Tuning a minibinder against a Flavobacteriaceae GIN domain protein

The target is a putative auto-transporter adhesin head GIN domain-containing protein from Flavobacteriaceae.

Target sequence: MKKIIFLLAIIGFLGCDSEDTGDCFQKAGEIVQNEVEVANFSEIMVYDKIKLFIEQGDKQKVVIETGENLMNEVTAEVIDNQLILMNENVCNLVRDYEITKIYVTVPDLTYLRHAGNIPLESVGTLNFENLWLVSENQALDPEIHTNGDFKLDLDVENLRITNDNYSNYFLIGTVENFDGFFAAGDGRLEARDLIVQHYEIFHRGTNKLIINPQQSLKGEIVSYGDIISVNRPPEVDVEEKFRGKLIFE

Starting minibinder: SDEIIDQIIQHAVLEYMRKNGKWASGNKIYRIILEVREIAKEYGLSKEEIKELAVEALQEVLEEQQ

The predicted pose of the binder on its target:
């Protein structure tokens, strides 16, 4: 009786782990790649548990790389010109592994929304005419995150950012016209090595925007966050409406 | 409150811009938010009326840019 009770206690202790813990330790299997055929798109929305890589190329291509046992729950679907990338697995990995990766090659991209929490990045320079980077959740959708970072090498005519929470933007390269809508939150712009001809910024965020304008810098600072310009362009028209400052290094 | 009204306005504006491929600056979006919020509060507009007014205000801004 003591031996049986002791064995049941051990088994019960191990079996009392949460089902979420069990799902998180799901064996991923071997890492495999699957090329997915999808309709043409020029917009991307990526959800959590996906490491997204974006490359410019003449022919559209979408490749999912993940564990063989995870592949069936990772989807890439085009709806209304938007590629939607989702990972329905309960957790990608408890240990913060970036096991699920999606490689997207596109000839043109106009809209990139980060609804996940794993930093997305470019492979090489992205040369697009009009690109809108978006991290926001005004609809208060519980599946949308607003803390996923963007790490991009850009050669873009018109760049726009909409940010309302915690995503950070690490940008290098060249931009002709940059419109920054930092509507709220604590998002950071690291763009010292982004050569931008014309900036227009609305800054209601609380973190730093570090920029390198060449010809003009205009806009408003309406909260605590500073704009730090590593260069003084010939045209400057920035209103400081609260405690945040325009600072020249 | 004002925060909820502002969220409705911003969402409506952003959704319209994406769907129609037409862009207004962040500074102009903020001006729309301020103007529409004041009207919404003065007349007690519903969520749907706020969305409609936000889109109308955006359309006027986009017309001026042509």

All structures and binding outcomes here are computed predictions, and none comes from a laboratory measurement.

1. What does Y30W do in the binder's second helix? Result: predicted binding is improved. The tyrosine rests against the target's F202, and tryptophan keeps that contact while also reaching the target's R204. The binder's N27 settles against F202 too. The broad double ring probably suits this patch, where both an aromatic ring and an arginine offer flat surfaces to lie against. This candidate becomes the current lead.

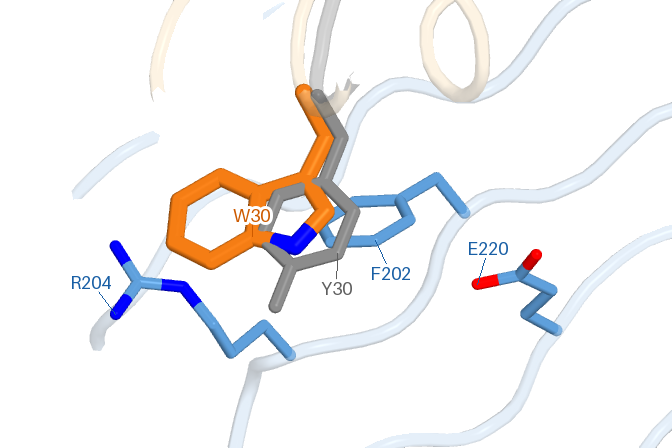
Y30W beside the target's F202, R204 and E220, with the old side chain in gray, the new one in orange and target residues in blue. These views use one predicted model apiece and draw its polar contacts as dashes; a bond that most other predictions lack is treated as absent in the text.

2. How does A24N fare in the loop between the binder's helices? Result: predicted binding is sharply reduced. In the current lead, the backbone of A24 forms a hydrogen bond with the target's R160. With asparagine, the binder cannot be placed reliably on the target, so there are no new contacts to interpret. Asparagine has distinctive backbone preferences and might reshape the loop, but that is conjecture. Alanine stays.

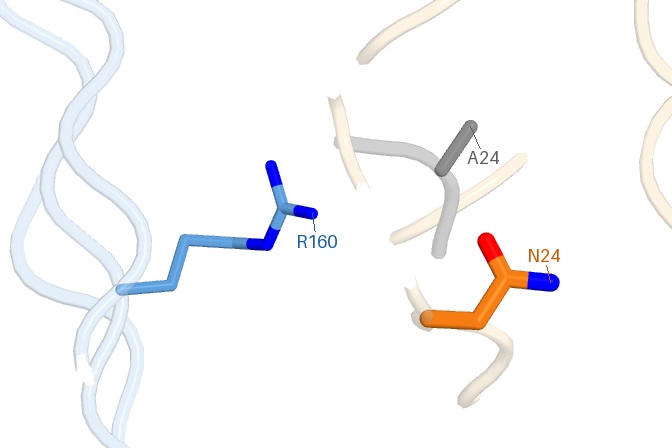
A24N near the target's R160, with the candidate overlaid on the earlier design's pose.

3. What happens when R31E reverses a charge on the binder's second helix? Result: predicted binding is essentially unchanged. The arginine makes a salt bridge with the target's E220, but also sits near the target's positively charged K241. Glutamate has no lasting contact with the target. Losing an attraction and a repulsion together may roughly cancel out, or the salt bridge may contribute little. The current lead keeps R31.

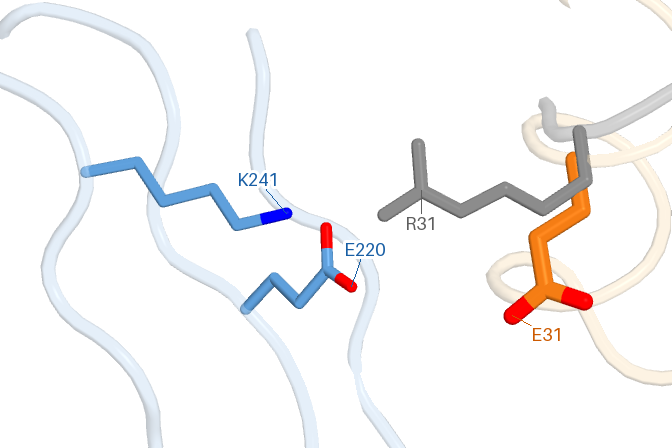
R31E with the target's E220 and K241.

4. What is the effect of G26V, at the start of the binder's second helix? Result: the modelled interface deteriorates severely. The glycine backbone forms a hydrogen bond with the target's D179, whereas the valine candidate has no trustworthy bound arrangement. Having no side chain lets glycine bring a backbone very close to another surface, and a branched valine likely obstructs that approach. Glycine is retained.

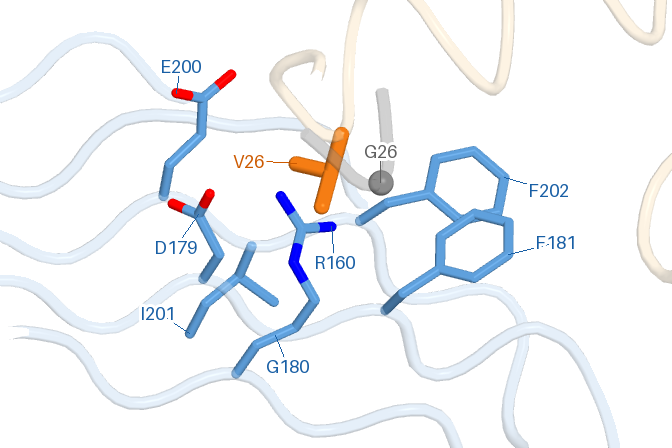
G26V among target residues including R160, D179, F181, E200 and F202.

5. Does Q7K make a difference in the binder's first helix? Result: predicted binding stays about level. Glutamine lies against Q138 and L140 in a target loop, and lysine keeps only the Q138 contact. Both side chains are long and flexible with polar tips, which may let them serve similarly here. The L140 contact appears dispensable, but the substitution brings no advantage and is not carried forward.

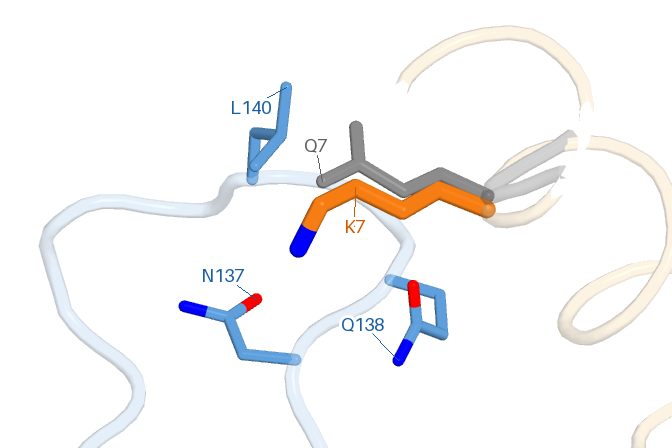
Q7K next to the target's N137, Q138 and L140.

6. What follows from R18Q, further along the binder's first helix? Result: predicted binding is greatly reduced. Arginine forms a salt bridge with the target's E43 and leans on the target's Y111. Glutamine still touches Y111, but offers E43 only a neutral hydrogen bond. Elsewhere, the binder's N27 trades its contact with the target's F202 for one with E200. The size of the loss suggests that the charge pairing matters, and the current lead keeps R18.

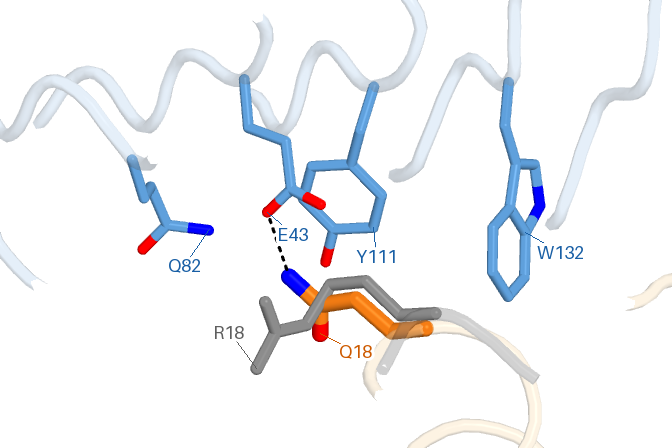
R18Q with the target's E43, Q82, Y111 and W132.

7. How does the binder respond to R31V? Result: the modelled interface deteriorates markedly. Valine gives up the salt bridge to the target's E220 and makes no persistent contact of its own. Glutamate lost the same bridge without penalty, so the contacts do not explain this outcome. The cause may lie within the binder, since valine, branched right beside the backbone, is a poorer helix former than arginine or glutamate. R31 remains.

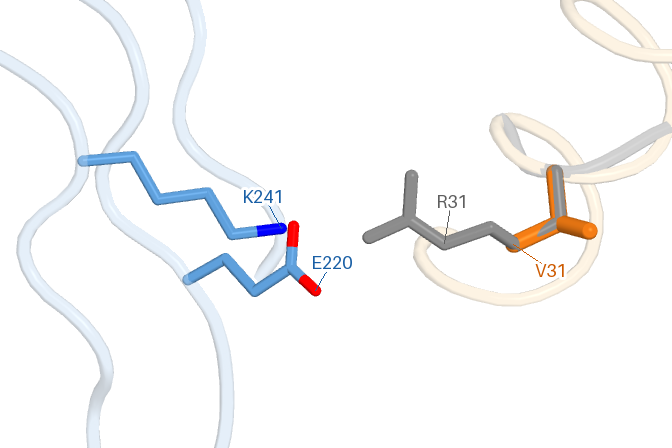
R31V near the target's E220 and K241.

8. What comes of S25T in the binder's loop? Result: there is no appreciable change in predicted binding. Serine forms a hydrogen bond with the target's E200. Threonine preserves it and adds close contact with the target's D179 and E200. The shared hydroxyl presumably does the same job in both, while an extra methyl group has little to offer acidic neighbours. Serine stays in the current lead.

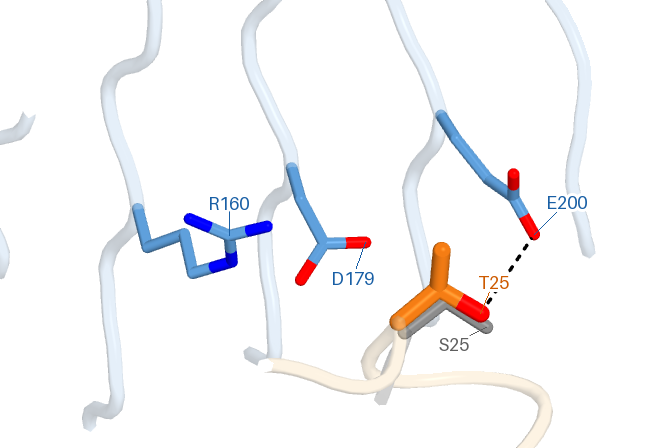
S25T with the target's R160, D179 and E200.

9. What does the charge reversal E15R do in the binder's first helix? Result: predicted binding is reduced by a wide margin. Neither side chain consistently touches the target, so the effect seems indirect. The binder's R18 loses some close contact with the target's E43, and its R37 comes near the target's R204, bringing two positive charges together. Its W23 also gains a contact with the target's D179. One possibility is that E15 helps position R18, about a helical turn away, whereas another arginine would repel it. E15 is kept.

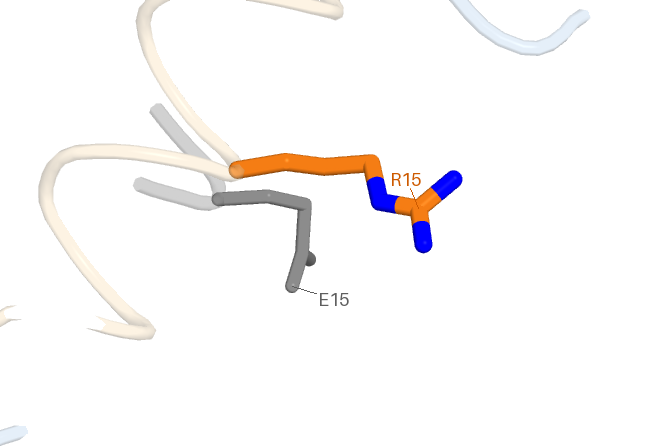
E15R, with no target residue near enough to be drawn.

10. How does L14Y play out on the binder's first helix? Result: predicted binding is reduced. Leucine nestles against the target's W132, E136 and T162. Tyrosine touches these and extends to the target's F181, while the binder's Q10 loses its own F181 contact and gains a hydrogen bond to the target's Q138. The larger ring may be crowding its neighbour out of a useful position, so touching more of the target need not mean fitting it better. Leucine remains.

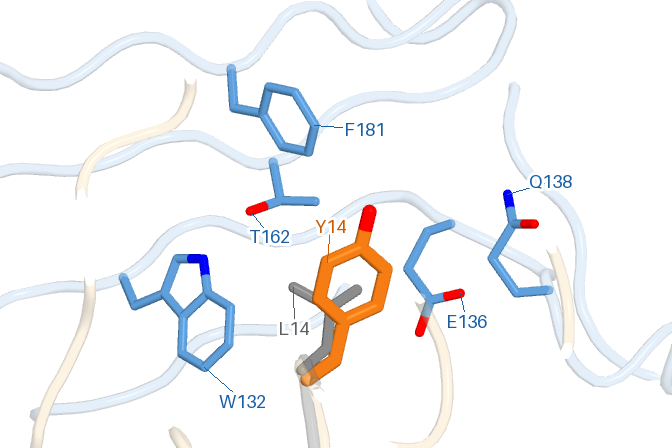
L14Y among the target's W132, E136, Q138, T162 and F181.

11. What about A24Y in the binder's loop? Result: the modelled interface deteriorates drastically. Alanine's backbone bonds to the target's R160, but with tyrosine, as with asparagine, the prediction settles on no dependable complex. A large ring with a polar tip may be hard for this loop to accommodate, though there are no contacts with which to check that idea. The current lead stands.

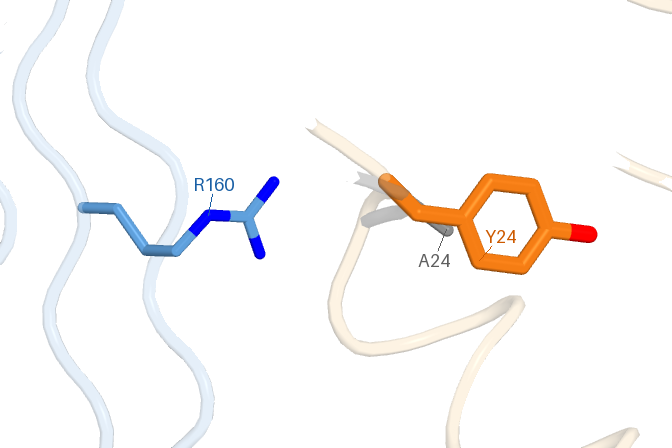
A24Y beside the target's R160.

12. Does I29L matter in the binder's second helix? Result: predicted binding is effectively unchanged. Both isoleucine and leucine sit against the target's F181, and the binder's N27 picks up a contact with the target's E200. The two side chains have the same size and differ in branching, so the phenylalanine ring seems to accept either as a hydrophobic partner. I29 is retained.

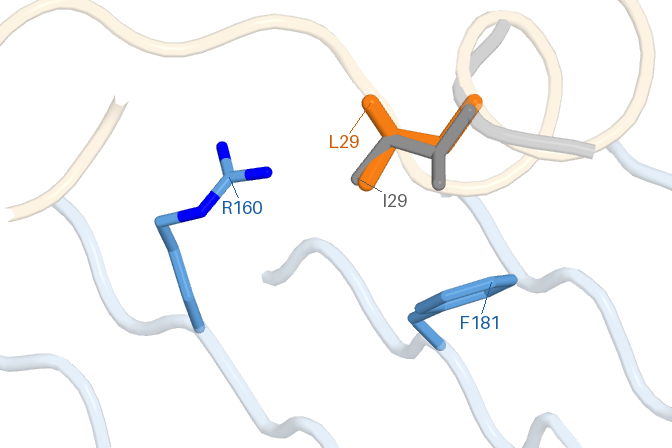
I29L with the target's R160 and F181.

13. Where does A24I take the binder? Result: predicted binding is improved. Isoleucine has no stable contact with the target, and the backbone bond to the target's R160 disappears, but the binder settles into a different position. In its first helix, Q7 and Q10 give up their close contacts with the target's Q138. Q7 now meets the target's A139, while Q10 and H11 form hydrogen bonds with the target's D164 and E136, respectively. The binder's S25 loses its bond to the target's E200. A branched, purely hydrophobic side chain may shape the loop in a way that asparagine and tyrosine do not, seating the first helix better. This candidate is the new current lead.

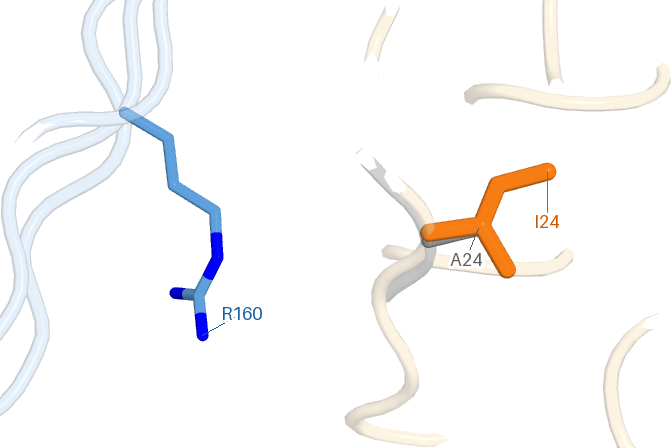
A24I near the target's R160.

14. What does G26R do at the start of the binder's second helix? Result: predicted binding drops steeply. In the current lead, glycine only grazes the target's D179, F181 and F202. Arginine could in principle pair with the aspartate, yet the candidate yields no credible docked structure. Together with the valine result, this suggests there is too little room for a sizeable side chain, charged or hydrophobic. Glycine stays.

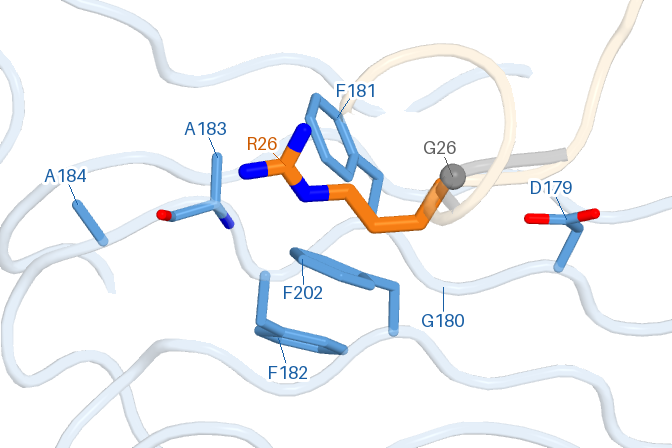
G26R near target residues including D179, F181, A183 and F202, with the candidate overlaid on the earlier design's pose.

15. What is the outcome of W30H in the binder's second helix? Result: the modelled interface deteriorates. Tryptophan spans the target's F202 and R204, while the smaller histidine reaches only F202. The binder moves, with its S25 and N27 bonding to the target's E200 and its R31 pairing with the target's E220. Meanwhile its Q7, Q10 and H11 lose their respective links to the target's A139, D164 and E136. The new polar contacts apparently do not make up for the losses, and W30 is kept.

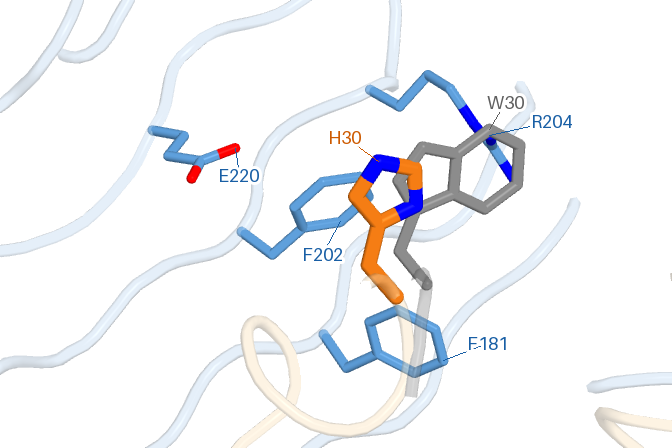
W30H with the target's F181, F202, R204 and E220.

16. How does W30L compare with the current lead? Result: predicted binding is heavily reduced. Where tryptophan lies across the target's F202 and R204, leucine leaves the binder's placement too uncertain to read any contacts. Leucine is hydrophobic but has no flat ring, which suggests that greasiness alone does not satisfy this patch. Tryptophan remains.

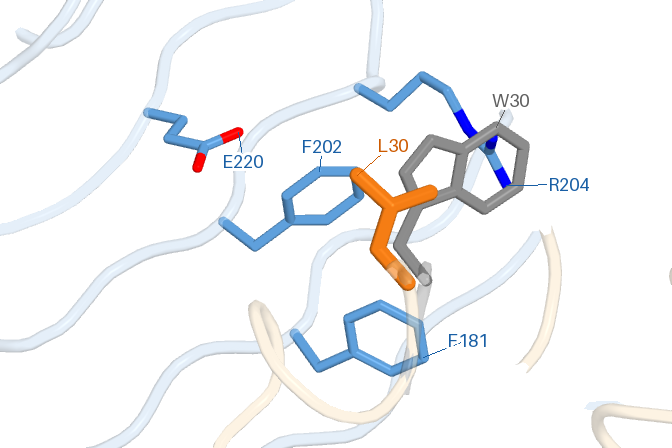
W30L beside the target's F181, F202, R204 and E220.

17. What happens with W30F at the same binder position? Result: the modelled interface deteriorates substantially. Phenylalanine touches the target's F202 and R204 just as tryptophan does, so the local contacts do not account for the loss. Farther away, the binder's Q7 and Q10 return to the target's Q138, and the first helix loses its links to the target's A139, D164 and E136. Tryptophan's full size and shape may be needed to hold the arrangement that came with A24I. The current lead keeps W30.

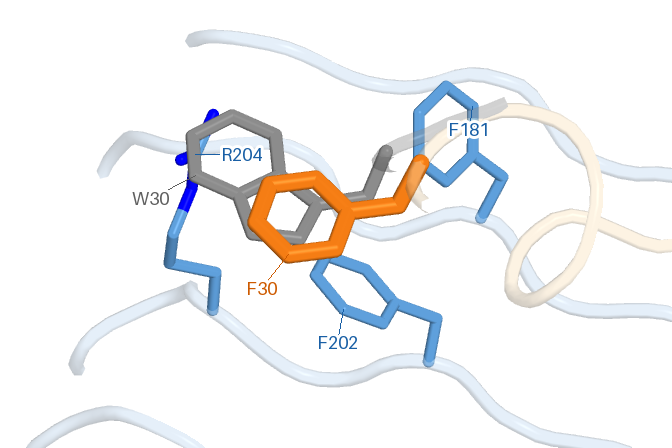
W30F with the target's F181, F202 and R204.

18. What does Q10F do in the binder's first helix? Result: predicted binding is reduced. Glutamine bonds to the target's D164 and rests on the target's F181. Phenylalanine touches a wider area, comprising the target's E136, Q138, T162, F181 and A183, but cannot make that hydrogen bond. The binder repositions, regaining contacts between its Q7 and the target's Q138 and between its I24 backbone and the target's R160. However, its Q7, H11 and W23 lose their respective links to the target's A139, E136 and D179. A nonpolar ring is probably a poor match for this partly acidic site, and Q10 stays.

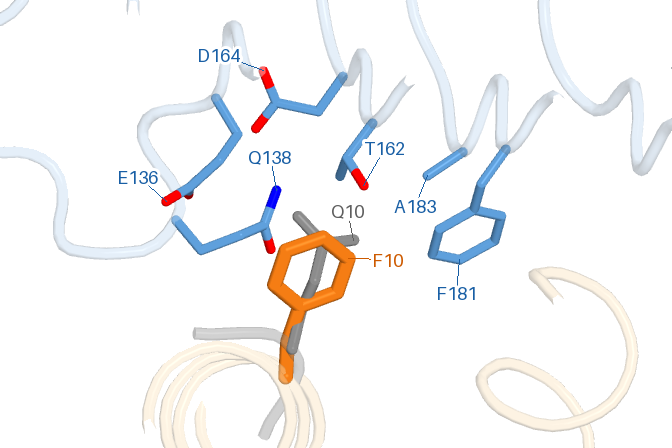
Q10F among the target's E136, Q138, T162, D164, F181 and A183.

The best design overall is the candidate from trial 13, which carries Y30W and A24I. Its predicted binding is greatly improved over the starting design, and its interface is modelled with confidence.

Final minibinder: SDEIIDQIIQHAVLEYMRKNGKWISGNKIWRIILEVREIAKEYGLSKEEIKELAVEALQEVLEEQQ

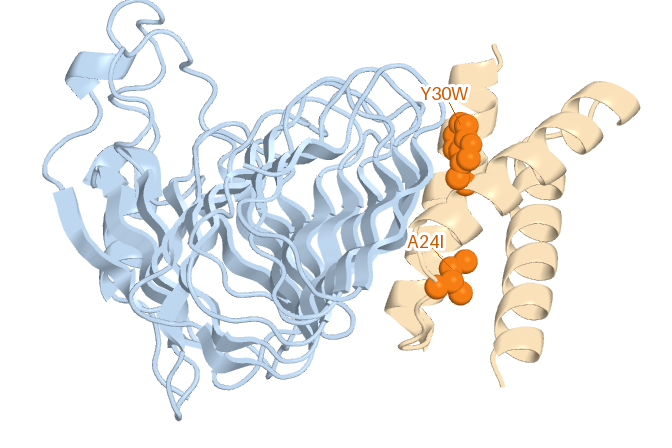
The whole final complex, with the target in pale blue, the binder in pale orange and the side chains that differ from the start as orange spheres.

So what does this target want from a binder? The predictions favor hydrophobic cover for its exposed aromatic residues. The binder's L14, M17 and W23 gather around the target's W132, its I29 meets the target's F181, and its W30 spans the target's F202 and R204. Tryptophan is the best residue tried at position 30, leucine is preferred to tyrosine at 14, and either isoleucine or leucine serves at 29.

Around those contacts, the predictions favor polar partners for the target's acidic residues: a positive R18 for the target's E43, and hydrogen bonds from the binder's Q7 and Q10 to the target's D164, from H11 to the target's E136, and from W23 to the target's D179. Near the turn between the helices, they favor glycine at binder position 26 and isoleucine at 24, which seems to act through the binder's overall placement.

The binder substitutions to avoid, by these predictions, are sizeable side chains at 26, smaller ones at 30, asparagine or tyrosine at 24, a neutral glutamine at 18, and the aromatic replacements tried at 10 and 14, despite their extra contacts. Arginine at 15 and valine at 31 are also strongly disfavored, although neither holds a contact with the target.